User: A lone tryptophan stands out in this largely helical site on the IMS import disulfide relay-system CHCH-CHCH-like Cx9C domain-containing protein from Smittium culicis. The binder is a nanobody, numbered sequentially rather than by an antibody scheme.

Target: MESILDEVSLNCANQIQDFYQCVETNQTDWKLKCSDLETALSKCSEKYSKKLLLARSKCQTFVNNYETCIKSNQSEPQVCINQLKDLYNCTNDALESDSKKQ

Starting nanobody: QVQLVESGGGLVQAGGSLRLSCAASGRTFDINPMGWFRQAPGKEREFVAAISASGRSTYYADSVKGRFTISRDNAKNTVYLQMNSLKPEDTAVYYCAAFNPAPLLGPGLYGGPYWGQGTQVTVSS

In silico complex, binder last:
């Protein structure tokens, strides 16, 4: 059985990569120029949106660590991969825990 | 720091086979879904295949289903793309990618793409 985060990532792989390519190409104005792609990503992940928001809340420390790292390393975001790994693990645990309680 | 290095590309006759490899350095790829994308000259980069972090689930573009197989070896931090029954239309630079799911957790949580340098595949008729 795949984790919920892996399932969403695979099902939305095109939308995730399209959004990232758009942000990379339009770094200074991506919020304006990539809004359609952000909407497409939200629609693709809609089934899990409540669970994803809850997981973000439970993992707020890791969200903050990752966000701080990418803000400090915008030209080389890959240096933040450990913070991303920690966030991914927390999120995955939170999603699996809540699923079992429900 | 994390780098993705593709290899295994080359020139092959139509109907032939190639196996691409993507070696990852660093600690991250046992937990990331991975994928392959390709870009032909003058065209947009297109999705080819993806594989879950566990390796149990795979996902393919319609244009390659039945011909290409994605797999991974997490002990070696390596992802593979077995390409069979190659066609001239498969000619492209092939890129390995690690999926960054951070945008799924909310606005402002993007970290940019994790792409390799690419490997050229040329299929002659």
């Amino acid at each position: 059985m795949e984790s919920i985060l892996d399932e969403v990532s695979l099902n939305c792989a095109n939308q995730i990569q399209d959004f990232y390519q758009c942000v990379e190409t339009n770094q200074t104005d991506w919020k304006l120029k990539c809004s359609d792609l952000e909407t497409a990503l939200s629609k693709c992940s809609e089934k899990y949106s409540k669970k994803l928001l809850l997981a973000r809340s439970k993992c707020q420390t890791f969200v903050n660590n990752y966000e701080t790292c990418i803000k400090s390393n915008q030209s080389e975001p890959q240096v933040c991969i450990n913070q991303l790994k920690d966030l991914y693990n927390c999120t995955n645990d939170a999603l699996e825990s809540d699923s079992k309680k429900q | 720091q994390v780098q993705l290095v593709e290899s295994g590309g080359g020139l092959v006759q139509a109907g032939g086979s190639l196996r691409l490899s993507c070696a990852a350095s660093g600690r991250t790829f046992d937990i990331n879904p991975m994928g392959w994308f390709r870009q032909a000259p003058g065209k947009e980069r297109e999705f080819v295949a993806a594989i879950s972090a566990s390796g149990r689930s795979t996902y393919y573009a319609d244009s390659v289903k039945g011909r290409f197989t994605i797999s991974r070896d997490n002990a070696k931090n390596t992802v593979y793309l077995q390409m069979n029954s190659l066609k001239p239309e498969d000619t492209a630079v092939y890129y390995c990618a690690a999926f960054n799911p951070a945008p799924l957790l909310g606005p402002g949580l993007y970290g940019g793409p994790y792409w390799g340098q690419g490997t050229q595949v040329t299929v002659s008729s």

Model: Every structure and every gain, loss or tie here is computed, not measured. The starting nanobody has no reliably predicted placement on the target.

User: What does p.Phe99Ile do in CDR3?

Model: It ranks better and becomes the baseline. The nanobody now settles into a defined pose, with Ile99 against the target's helical Ser9 and Ala13. A compact hydrophobic side chain probably fits there more easily than a ring.

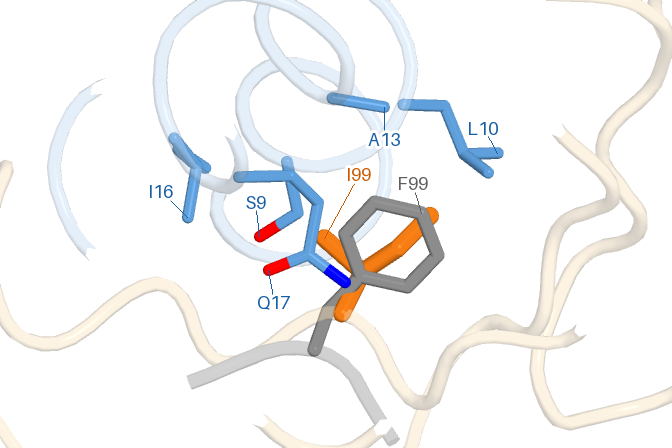
Position 99 in p.Phe99Ile near target Ser9, Ala13 and Ile16, with the old side chain gray, the new orange and target residues blue. Here and below, any dashes link polar atoms that lie close in one sampled model; only those that persist from model to model count as bonds in the text.

User: And p.Ile51Thr + p.Ile99Tyr?

Model: The pair is predicted to impair binding and is dropped. Ile51 in CDR2 only grazes target Leu10, while Ile99 meets Ser9 and Ala13; the variant has no dependable pose. Restoring a ring at 99 may be responsible, but the edits are not separated.

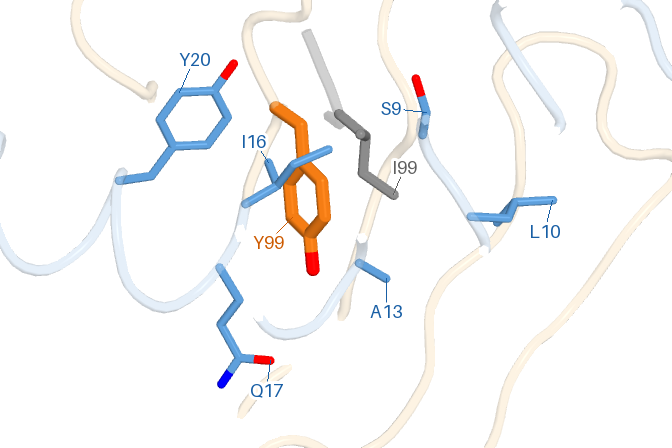
The p.Ile99Tyr edit near target Ser9, Ala13 and Tyr20.

User: How does p.Ile99Pro + p.Tyr110Arg fare?

Model: It ranks far worse, so the baseline stays. Both Ile99 and Tyr110, which lies against target Tyr20 and Val23, are replaced, and the placement becomes uncertain. Proline's rigidity or arginine's charge could each disrupt CDR3's fit.

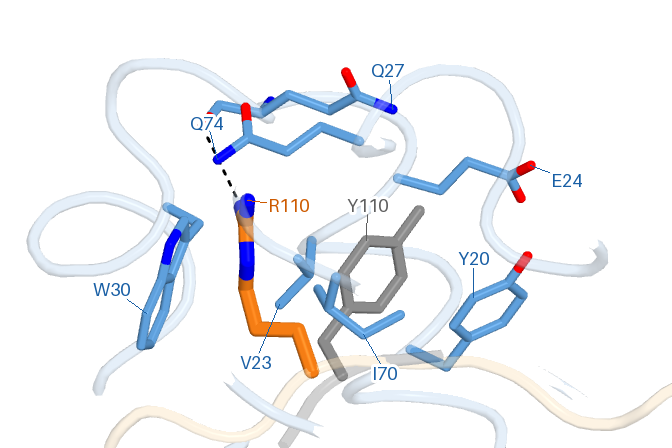
The p.Tyr110Arg edit near target Tyr20, Val23 and Trp30.

User: What about p.Ser54His + p.Pro107Arg?

Model: It is predicted to be tolerated, without displacing the baseline. Ser54's hydrogen bond to target Glu2 gives way to a faint histidine contact with Asp6. Position 107 leaves target Phe19 and Trp30 but forms a salt bridge with Glu38, while nanobody Leu104 loses Ile16. Gains and losses may cancel.

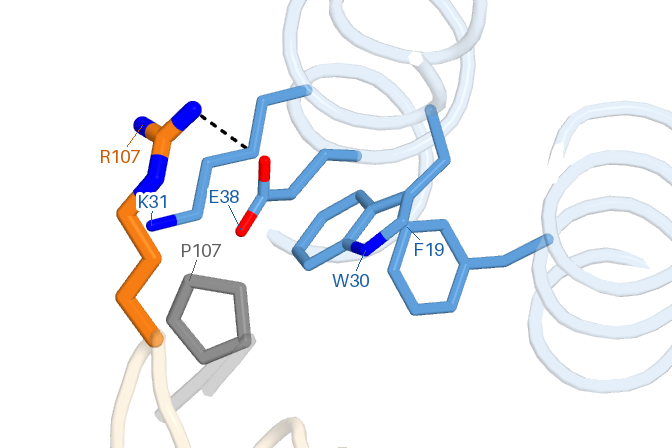
The p.Pro107Arg edit near target Phe19, Trp30 and Glu38.

User: What happens with p.Asn100Leu?

Model: The ranking hardly moves, and Asn100 stays. Leucine gives up side-chain hydrogen bonds to target Tyr20 and Tyr66, but keeps the backbone bond to Tyr20 and the packing against Tyr20 and Leu84. The side-chain amide therefore seems dispensable.

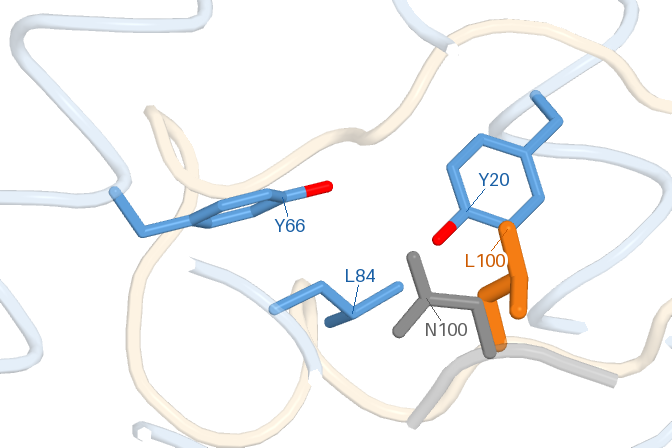
The p.Asn100Leu edit near target Tyr20, Tyr66 and Leu84.

User: And p.Ala98Thr + p.Tyr110Gln?

Model: The modelled interface is about as good as before, and neither edit is kept. Position 98 goes from brushing target Gln17 to a backbone hydrogen bond with it. Gln110 keeps target Val23 and trades Tyr20 for packing and a hydrogen bond with Trp30, apparently an even exchange overall.

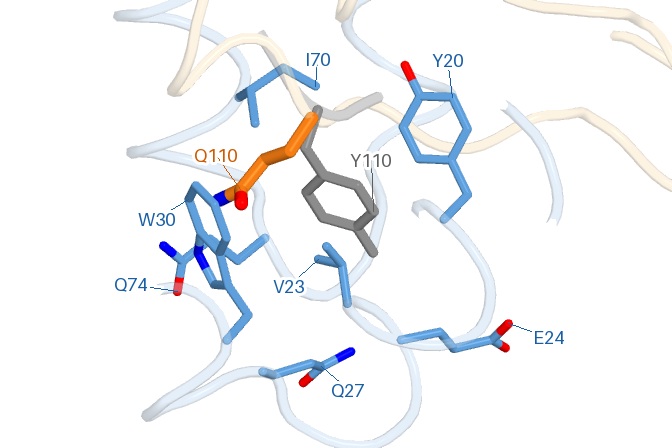
The p.Tyr110Gln edit near target Tyr20, Val23 and Trp30.

User: Does p.Arg56Lys matter?

Model: It ranks about level, leaving the baseline in place. In CDR2, arginine skims target Met1 and Glu2, and lysine skims only Glu2. Although nanobody Ile99 gains Ile16, the edit itself preserves charge at a peripheral position.

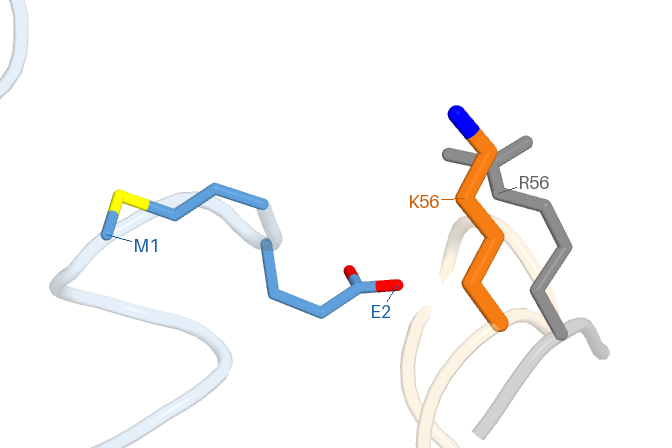
The p.Arg56Lys edit near target Met1 and Glu2.

User: What comes of p.Ala53Ile + p.Pro107Met?

Model: This is predicted to improve binding and becomes the baseline. Where alanine scarcely reaches target Asp6, Ile53 rests against it and makes a backbone hydrogen bond. Position 107 moves from target Phe19, Trp30 and Glu38 to Val63, Tyr66 and Glu67, a surface that may suit flexible, nonpolar methionine. CDR1 also gains contacts with target Ile81 and Tyr88 as some others disappear, so neither edit earns sole credit.

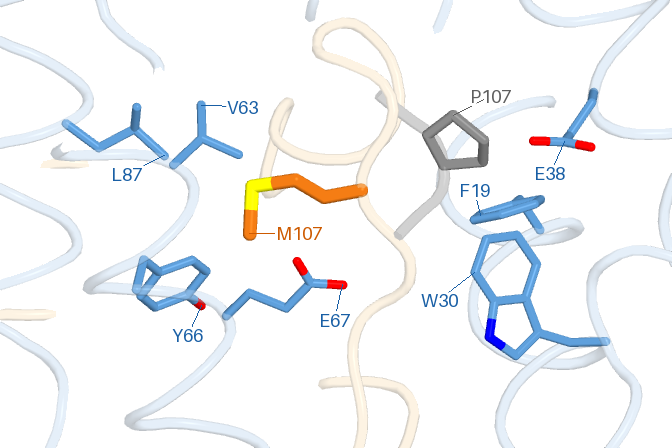
The p.Pro107Met edit with target Phe19, Trp30, Val63, Tyr66 and Glu67.

User: How about p.Gly106Arg?

Model: The modelled interface deteriorates, and glycine stays. Gly106 lies at the fringe of target Arg56; arginine adds only glancing contacts with Ser42 and Leu53. Nanobody Met107 gains target Leu87, but Phe37 loses Asn14 and Ile99 loses Ser9. Charge repulsion or reduced loop flexibility could be the cause.

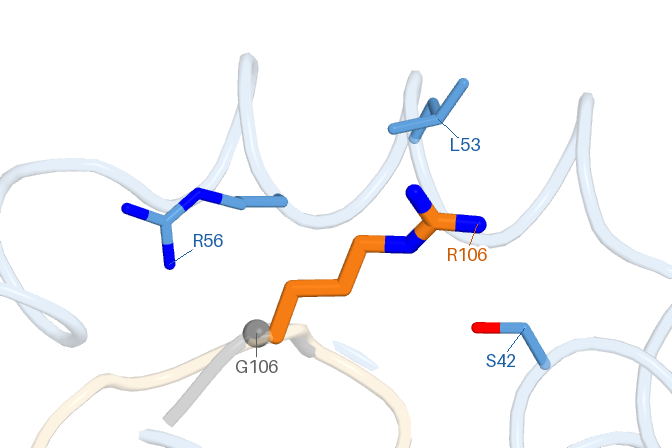
The p.Gly106Arg edit near target Ser42, Leu53 and Arg56.

User: And p.Leu104Lys?

Model: It is predicted to be severely damaging and is discarded. Leu104 nestles among target Val8, Ile16 and Leu41, whereas the lysine variant has no trustworthy pose. Burying a charge among those hydrophobic side chains is probably costly.

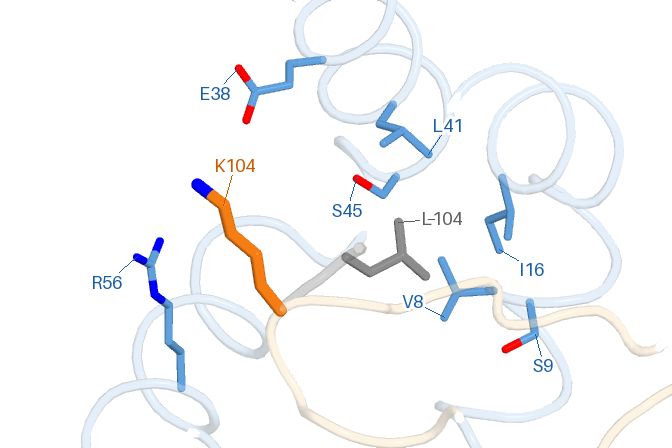
The p.Leu104Lys variant laid onto the baseline's pose, near target Val8, Ile16 and Leu41.

User: What does p.Ile53Arg do?

Model: It is predicted to be advantageous and is carried forward. Arg53 retains isoleucine's packing and backbone bond with target Asp6, adds a salt bridge to it, and reaches Tyr88. The complementary charge plausibly outweighs CDR1's lost contacts with Tyr88 and Ala98's lost backbone bond to Gln17. Nanobody Pro33, Ala50 and Ser52 also gain contacts along the target's first helix.

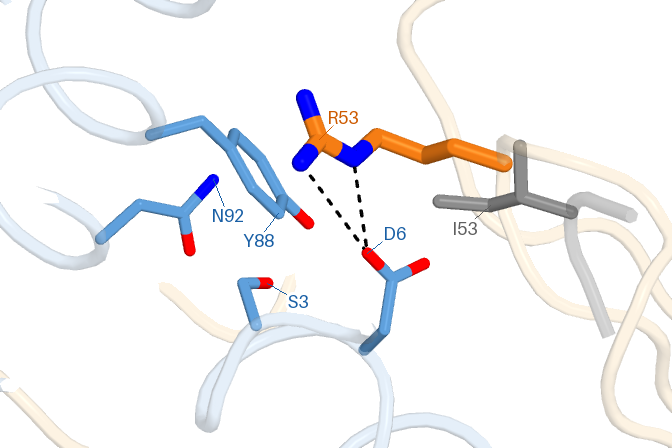
The p.Ile53Arg edit near target Asp6 and Tyr88.

User: How does p.Asn100Pro + p.Gly112Leu compare?

Model: It ranks much worse and is set aside. Pro100 touches target Ile16 and Tyr20 but loses asparagine's hydrogen bonds to Tyr20 and Tyr66. Leu112 makes a backbone bond to Tyr20, which glycine only grazes, while nanobody contacts with Ser9 and Leu10 fall away. This variant alone cannot apportion the blame.

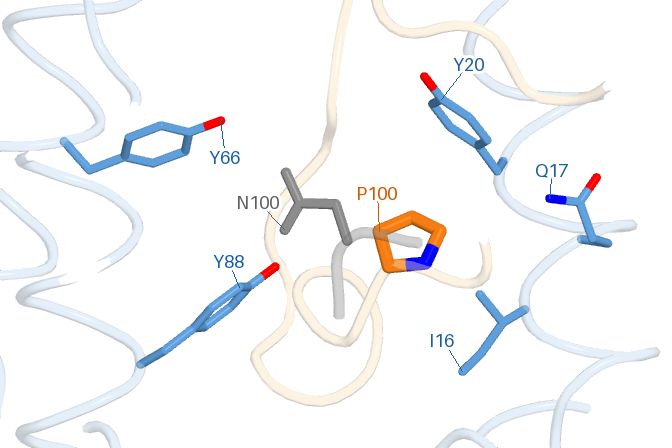
The p.Asn100Pro edit near target Ile16, Tyr20 and Tyr66.

User: And p.Gly112Leu by itself?

Model: It is predicted to impair binding, though less than the pair, so Gly112 remains. Leucine makes fuller contact with target Tyr20, which does not explain the decline. The loop may need glycine's backbone freedom.

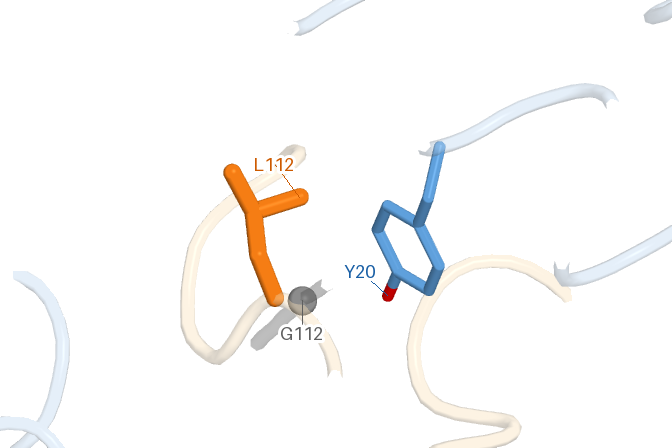
The p.Gly112Leu edit beside target Tyr20.

User: What about p.Pro103Val?

Model: The modelled interface improves, giving a new baseline. Valine keeps proline's contacts with target Phe19 and Tyr20 and adds a backbone hydrogen bond to Tyr20. Unlike proline, it has a backbone NH to donate, which may account for the gain.

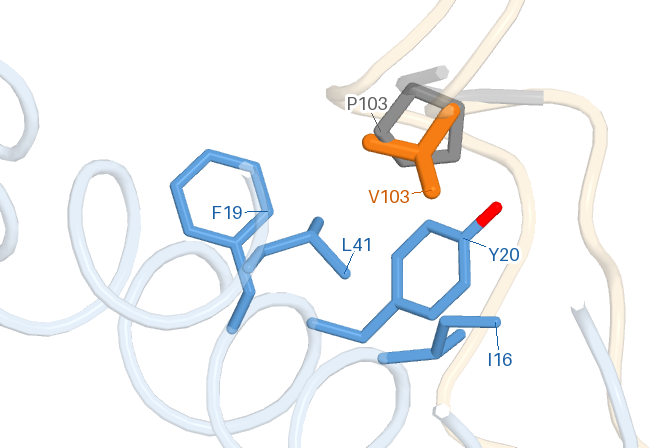
The p.Pro103Val edit near target Phe19 and Tyr20.

User: And p.Pro101Ala?

Model: It ranks far worse, and proline is retained. Alanine still meets target Leu5 and adds packing and a backbone bond with Tyr88. However, nanobody Arg53 loses Tyr88 and its backbone bond to Asp6, and Pro33 loses Asp6. Pro101 may hold CDR3 in a shape that lets the other loops seat properly.

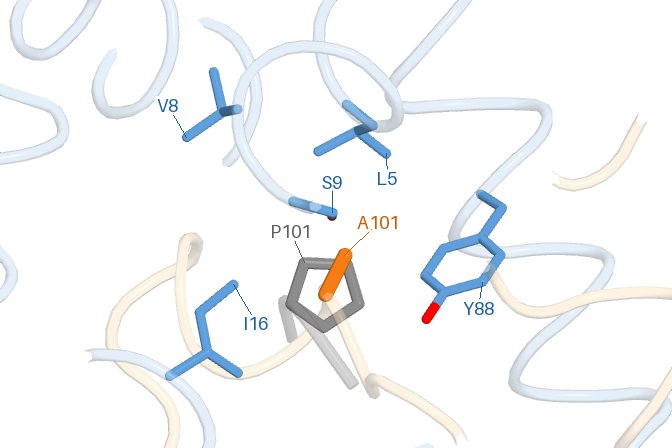
The p.Pro101Ala edit near target Leu5 and Tyr88.

User: What does p.Asn100Pro do alone?

Model: It is predicted to impair binding sharply, and the baseline stands. Asparagine's bonds to target Tyr20 and Tyr66 vanish, leaving proline just brushing Ile16 and Tyr88. Neighbouring Ala102 shifts from target Tyr66 to Tyr88. Since leucine is tolerated here in an earlier baseline, the likely problem is proline's constrained backbone and missing NH.

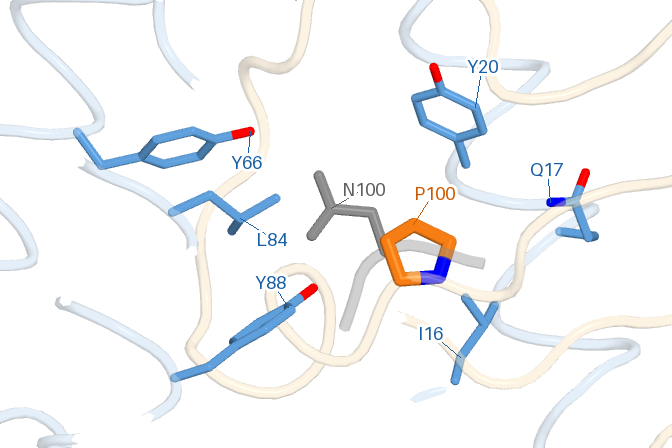
The p.Asn100Pro edit near target Ile16, Tyr20, Tyr66 and Tyr88.

User: Which design is best overall?

Model: The one carrying p.Ala53Arg + p.Phe99Ile + p.Pro103Val + p.Pro107Met. It ranks far better than the start and has a confidently predicted interface.

Final nanobody: QVQLVESGGGLVQAGGSLRLSCAASGRTFDINPMGWFRQAPGKEREFVAAISRSGRSTYYADSVKGRFTISRDNAKNTVYLQMNSLKPEDTAVYYCAAINPAVLLGMGLYGGPYWGQGTQVTVSS

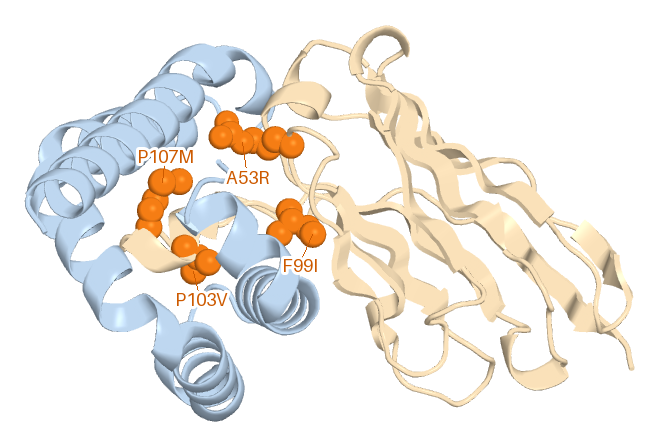
The final complex, with the target pale blue, the nanobody pale orange and side chains differing from the start as orange spheres.

User: What does this target want from a binder?

Model: The predictions favor a largely hydrophobic CDR3 spread across the target's helices. They support compact Ile99 against target Ser9, Ala13 and Ile16, and nonpolar Leu104 against Val8, Leu41 and Leu52. Leu105 reaches target Leu5, Val63 and Leu87, and Met107 covers Tyr66 and Ile70, though their individual contributions are not isolated.

Nanobody positions 100 and 103 appear to need backbones that can hydrogen-bond to target Tyr20, with asparagine or leucine at 100 and valine at 103. In CDR2, the predictions favor positively charged Arg53 opposite target Asp6, with nearby serines bonding to Glu2.

They favor keeping the binder's Pro101, Gly106 and Gly112, and avoiding lysine at 104, arginine at 106, proline at 100 and probably aromatic rings at 99. Extra local contacts appear to be of little use when they disturb the loop's overall fit.